# Side-chain replacements in a nanobody against bacteriohemerythrin

The target was bacteriohemerythrin from Geothrix.

Target sequence, possibly a single domain of the protein: MPLAIWSDRFATGIDSIDRQHQQLFTAVNQLHEAFRQGHGQEQVRKAIDFLLDYTVDHFRTEEDHMRRHAYQGYAAHAAAHAQLVARVASLKADSDAGRPVAMEVTALLADWLKHHISEVDLAYIDFLKAKHIK

Starting nanobody, numbered sequentially rather than by an antibody scheme: QVQLVESGGGLVQAGASLRLSCAASGSTLDARYSVMGWYRQAPGKQRELVAAIKDDADATNYADSVKGRFTISRDRAKNMVYLQMNSLKPEDTAVYYCNFFLLSRRSKSASWGQGTQVTVSS

All structures and binding effects described here were computed, not measured.

## Y33->R + D56->K

The starting nanobody served as the template. Its Y33, in CDR1, lay against target V56, F59, R60 and E63 and hydrogen-bonded to E63. Its D56, in CDR2, touched and hydrogen-bonded to target Y74. If Y33->R + D56->K went ahead, the prediction said, the template would remain the better binder by far.

The candidate had no reliable placement on the target. Losing the aromatic ring or adding positive charge near target R60 could have hurt, but the two replacements were not tested separately.

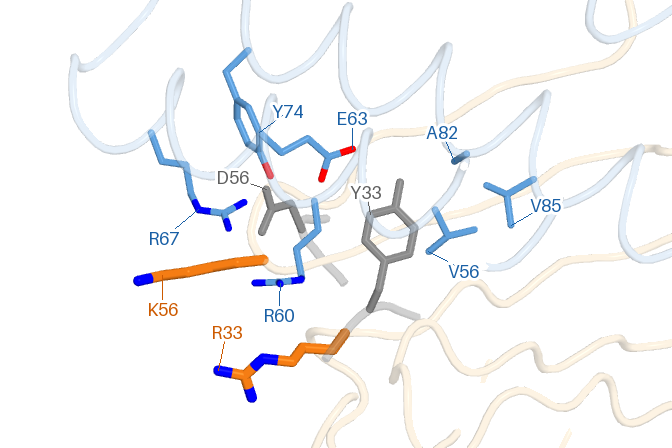
Y33->R + D56->K overlaid on the template's pose, with old side chains in gray, new ones in orange and target residues, including R60, E63 and Y74, in blue. Each close-up shows one of several predicted models, with close polar atoms joined by dashes; the description keeps to bonds found in a majority of the models.

## R32->K

The binder's R32, in CDR1, sat close to another positive residue, target R60. In silico, the R32->K candidate's affinity declined relative to the template.

The lysine lay near target R67, trading one like-charge neighbor for another. Binder A59 gained contact with target A79, but binder Y33 and F101 both lost contact with target V56. That lost hydrophobic packing may explain the decline.

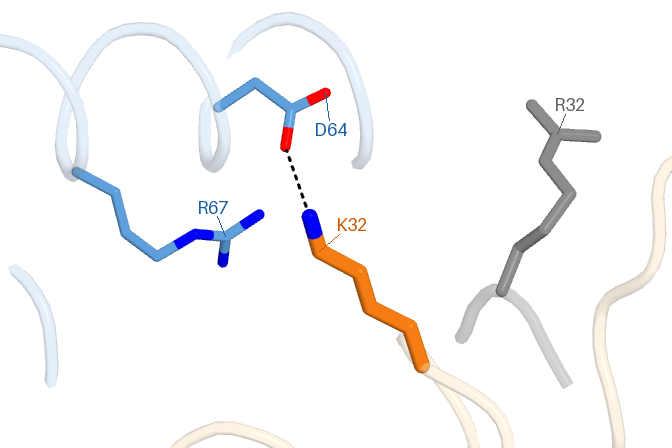
R32->K near target D64 and R67, with the template overlaid on the new pose.

## N61->D

In CDR2, binder N61 rested against target A79 and Q83 and hydrogen-bonded to Q83. What N61->D did, basically, was reduce predicted binding sharply.

No dependable complex emerged. Aspartate has nearly the shape of asparagine, but it is charged and its side chain cannot donate a hydrogen bond, so this spot probably suited a neutral amide.

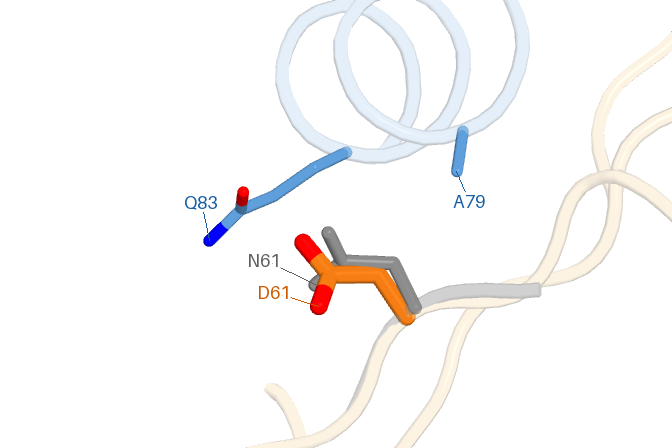
N61->D beside target A79 and Q83.

## F101->N

The binder's F101, in CDR3, covered a hydrophobic patch formed by target L52, V56, V85 and A89. In this model, F101->N appeared to leave the nanobody much worse at binding the target.

Asparagine reached only V85 of that patch, and binder Y33 lost its contact with target V56 and its hydrogen bond to target E63. Binder L103 now touched target V85, and binder R105 formed a salt bridge with target D57. Those gains apparently could not offset putting a small polar group where a large nonpolar ring had been.

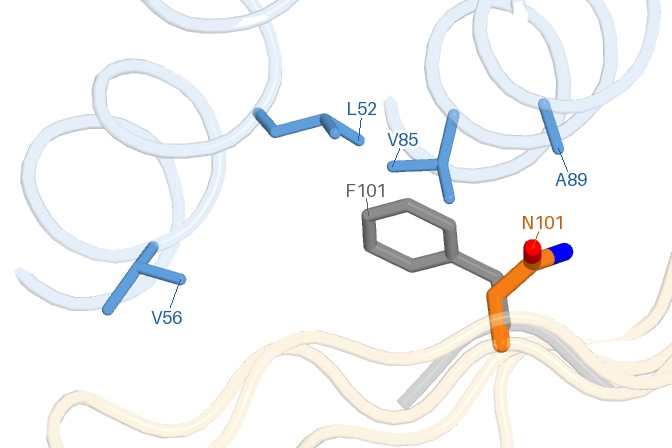
F101->N among target L52, V56, V85 and A89.

## R32->Y + V35->A

Both replacements fell in CDR1, where binder R32 neighbored target R60 and binder V35 nestled against target A82 and V85. If R32->Y + V35->A were adopted, the template was expected to be much the better binder.

The candidate's position on the target was uncertain. Trimming valine to alanine may have left a gap in the packing, though this candidate alone could not separate the two effects.

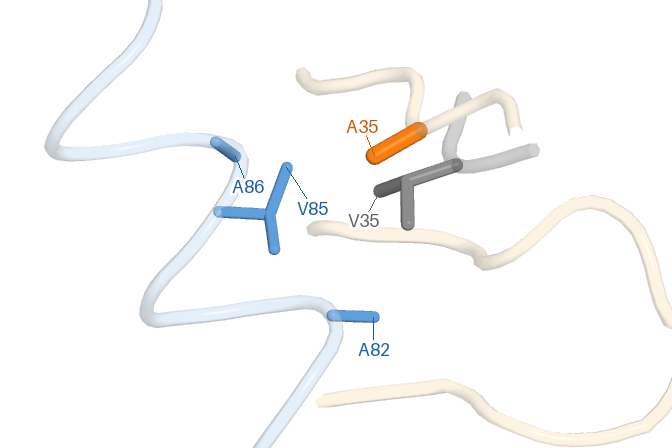
V35->A facing target A82, V85 and A86.

## L103->E

Binder L103, in CDR3, leaned on target V56. The computed affinity of the L103->E candidate fell far below the template's.

There was no trustworthy pose to inspect. A plausible cause was the arrival of a negative charge beside a hydrophobic surface, on a helix that already carried the target's acidic D53 and D57.

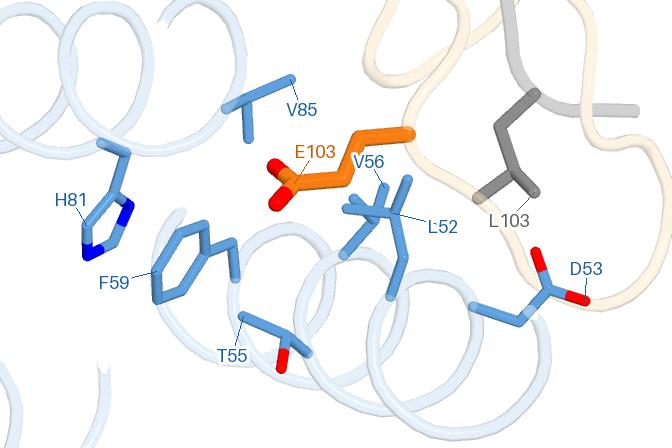
L103->E overlaid on the template's pose, with target residues including L52, D53, V56 and V85.

## F101->M

This replacement put a flexible, nonpolar chain at binder F101, whose ring met target L52, V56, V85 and A89. In essence, F101->M cut predicted binding by a wide margin.

The model could not place the candidate with any certainty. Taken with the asparagine result, this suggested that hydrophobicity alone was not enough and that the patch favored the broad, rigid shape of phenylalanine.

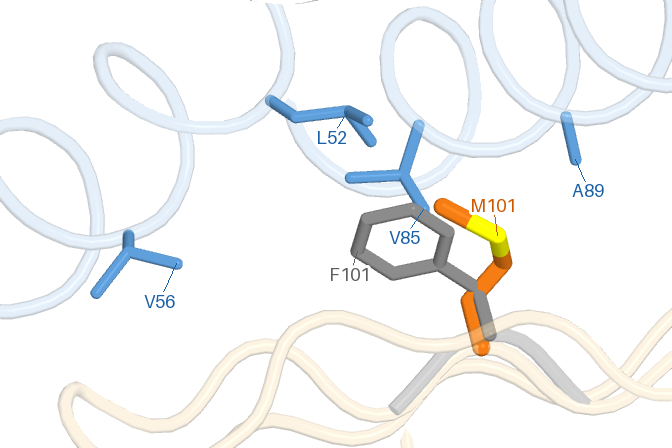
F101->M with target L52, V56, V85 and A89.

## S109->D

The binder's S109, in CDR3, had no consistent contact with the target. As modelled, S109->D seemed to make the nanobody a far poorer binder.

No convincing complex was found, and the contacts did not explain the loss. The new charge may have altered the loop's shape, but that is a guess.

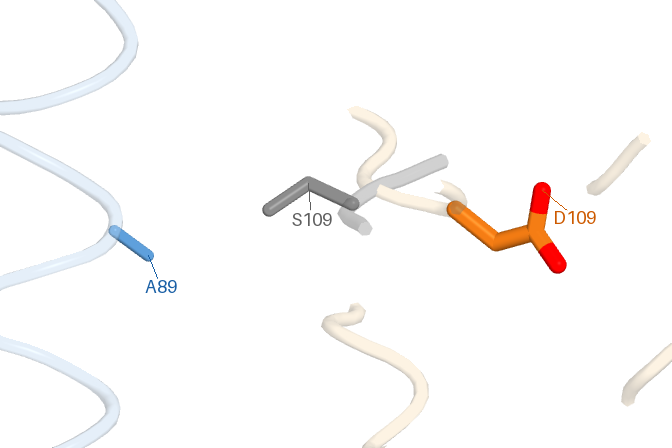
S109->D shown with target A89.

## K54->N

In CDR2, binder K54 lay along target E63 and A78 and formed a salt bridge with E63, although the target's positive R67 was also close. Were K54->N to go ahead, the template was predicted to bind far better than the candidate.

The binding mode was left unresolved. Asparagine is shorter and neutral, so it presumably gave up the salt bridge, at a cost greater than any relief from target R67.

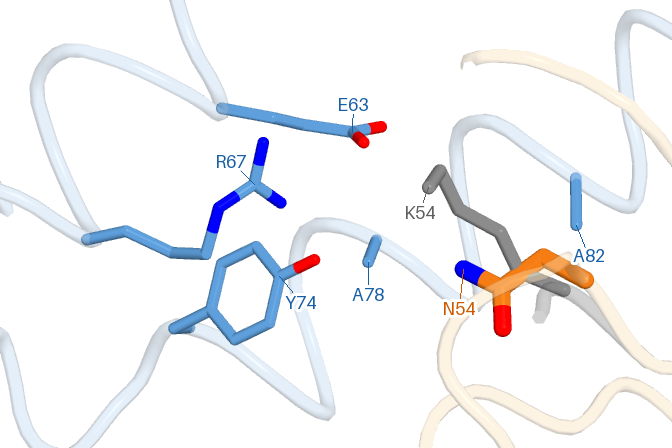
K54->N overlaid on the template's pose, with target residues including E63, R67 and A78.

## R32->A

This replacement removed most of binder R32, including the charge that sat near target R60. In silico, the R32->A candidate's affinity was on par with the template, which was kept.

Alanine only grazed target R60. The arginine apparently contributed little on balance, and removing the like-charge pairing was not enough to help.

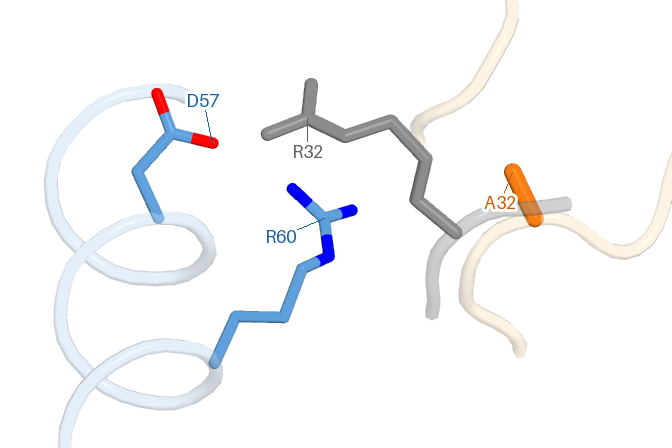
R32->A near target D57 and R60.

## D56->I + S107->R

Binder D56, in CDR2, touched and hydrogen-bonded to target Y74, while binder S107, in CDR3, hydrogen-bonded to target D53. The basic effect of D56->I + S107->R was a steep drop in predicted binding.

The candidate found no well-defined position. Isoleucine's side chain could not keep the hydrogen bond, and arginine may have been too bulky for the serine's place. Either or both could have been responsible.

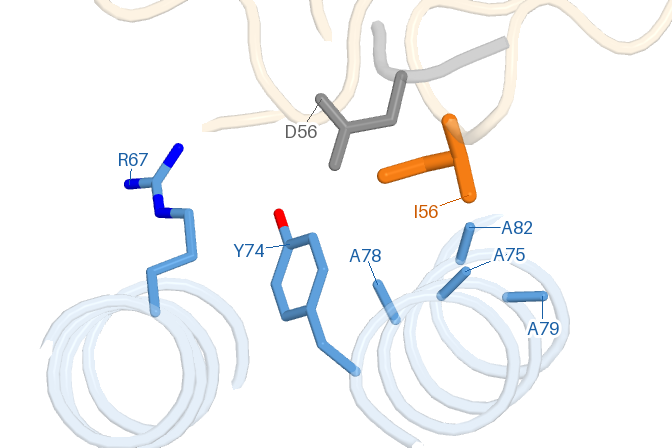
D56->I with target residues including R67, Y74, A75 and A78.

## R32->Y

Here binder R32, the neighbor of target R60, became tyrosine with no accompanying change. In this model, R32->Y appeared to leave the nanobody no better or worse at binding, and the template stayed as it was.

The tyrosine settled against target R60 without evident benefit. Its neutrality pointed to V35->A as the likely source of the large loss when the two were paired.

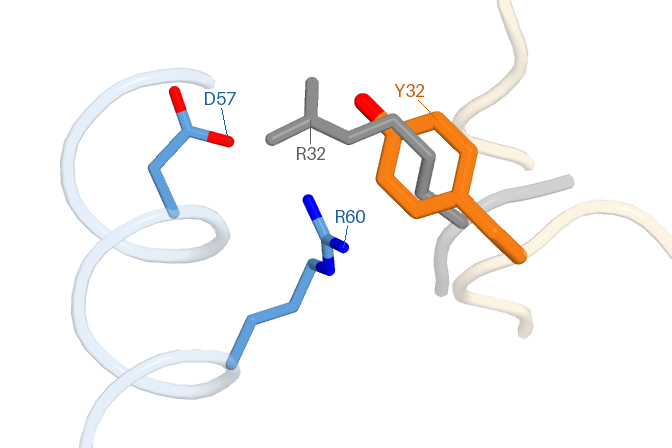
R32->Y beside target D57 and R60.

## K108->H

The binder's K108, in CDR3, made no lasting contact with the target. If K108->H went ahead, the prediction said, the template would be outperformed as a binder.

Histidine tucked against target D49, L52 and D53 and hydrogen-bonded to D53, with a backbone hydrogen bond there as well. Binder L103 also gained contact with target D57. A compact ring that can both pack and hydrogen-bond probably suited this partly acidic, partly nonpolar stretch better than a flexible lysine. This candidate became the template.

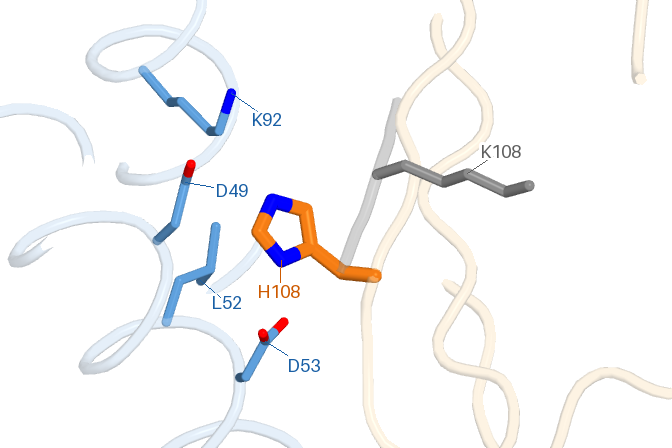
K108->H with target D49, L52, D53 and K92.

## K54->R

In the new template, binder K54 touched target E63, A78 and A82, keeping its salt bridge to E63 and its proximity to target R67. The K54->R candidate's computed affinity declined steeply relative to that template.

No reliable arrangement emerged, even though the charge was preserved. With asparagine also faring badly, the site seemed to need lysine's slim shape as well as its charge.

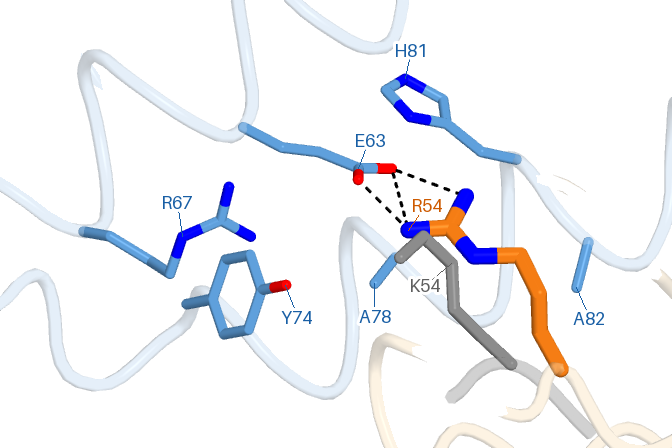
K54->R with target residues including E63, R67, A78 and A82.

## R32->Y + L103->G

In the template, binder R32 pressed against the like-charged target R60, and binder L103 touched target V56 and D57. What R32->Y + L103->G did, basically, was boost predicted binding.

The tyrosine lay against target R60, made a backbone hydrogen bond with it, and hydrogen-bonded to target D57. Glycine merely brushed target V56. Since R32->Y had been neutral in the starting nanobody, removing the leucine may have opened a path to target D57. However, L103->G was never tested alone and binder H108 was now present, so neither replacement could take the credit. Both were carried into the template.

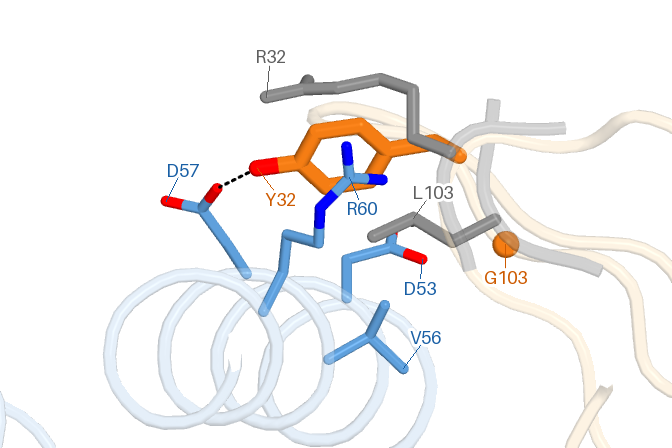
R32->Y + L103->G with target D53, V56, D57 and R60.

## Y33->F + T60->V

Binder Y33 still contacted target V56, F59, R60 and E63 and hydrogen-bonded to E63, while binder T60, in CDR2, only skimmed target A79. In the model, Y33->F + T60->V seemed to leave binding about where it was, so neither replacement was kept.

Phenylalanine touched target V56, F59 and V85, without the hydrogen bond, and valine stayed at the fringe of target A79. Binder A59 gained contact with target A75 and A79, while binder K54 lost its packing against target E63, A78 and A82. The gains and losses may have cancelled, and the ring at binder position 33 probably mattered more than its hydroxyl.

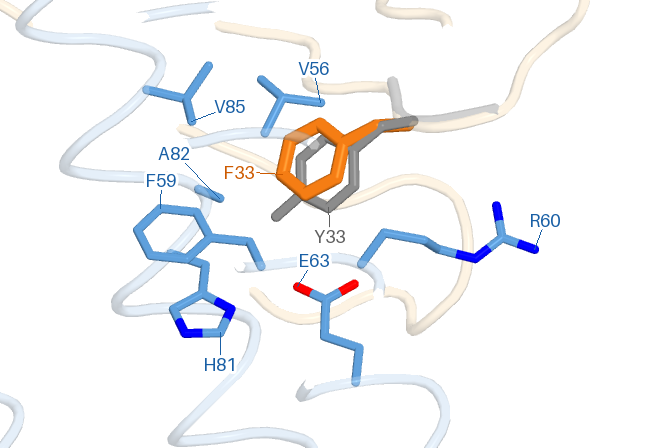
Y33->F with target residues including V56, F59, E63 and V85.

## The resulting design: R32->Y + L103->G + K108->H

The best design carried R32->Y + L103->G + K108->H. It was predicted to bind better than the starting nanobody, and its interface was modelled with confidence.

Final sequence: QVQLVESGGGLVQAGASLRLSCAASGSTLDAYYSVMGWYRQAPGKQRELVAAIKDDADATNYADSVKGRFTISRDRAKNMVYLQMNSLKPEDTAVYYCNFFLGSRRSHSASWGQGTQVTVSS

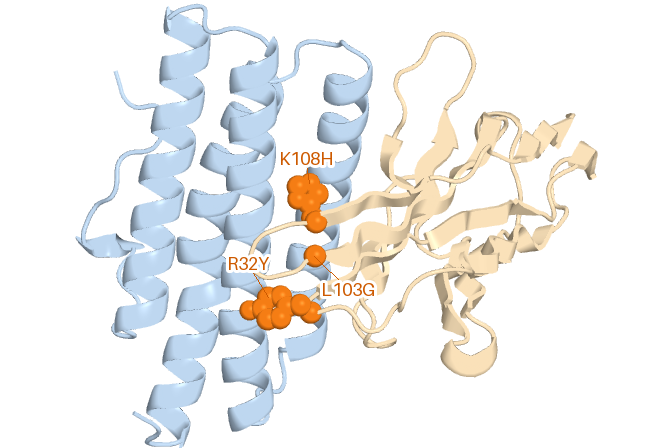
The whole final complex, with the target in pale blue, the binder in pale orange and the side chains that differ from the start as orange spheres.

## What this target wants from a binder

The predictions favored aromatic and nonpolar side chains over the target's helices. Binder F101 covered target L52, V56 and V85, a ring at binder position 33 met target V56 and F59, and binder V35 appeared to fill the space by target A82 and V85. Around this core, they favored specific polar partners: lysine at binder position 54 for target E63, and a neutral amide at 61 for target Q83.

The predicted gains came from histidine at binder position 108, hydrogen-bonding to target D49 and D53 in the final design, and from tyrosine at 32 together with glycine at 103. The binder's framework residues Y39, R47, L49 and W112 also made contacts, including a salt bridge from R47 to target D94, but they were never varied.

The predictions argued against swapping binder F101 for asparagine or methionine, and against acidic residues at binder positions 61, 103 and 109. Both candidates that altered binder D56 fared badly, though each carried a second replacement. Even conservative changes called for caution, as R32->K lowered predicted binding and K54->R lowered it greatly.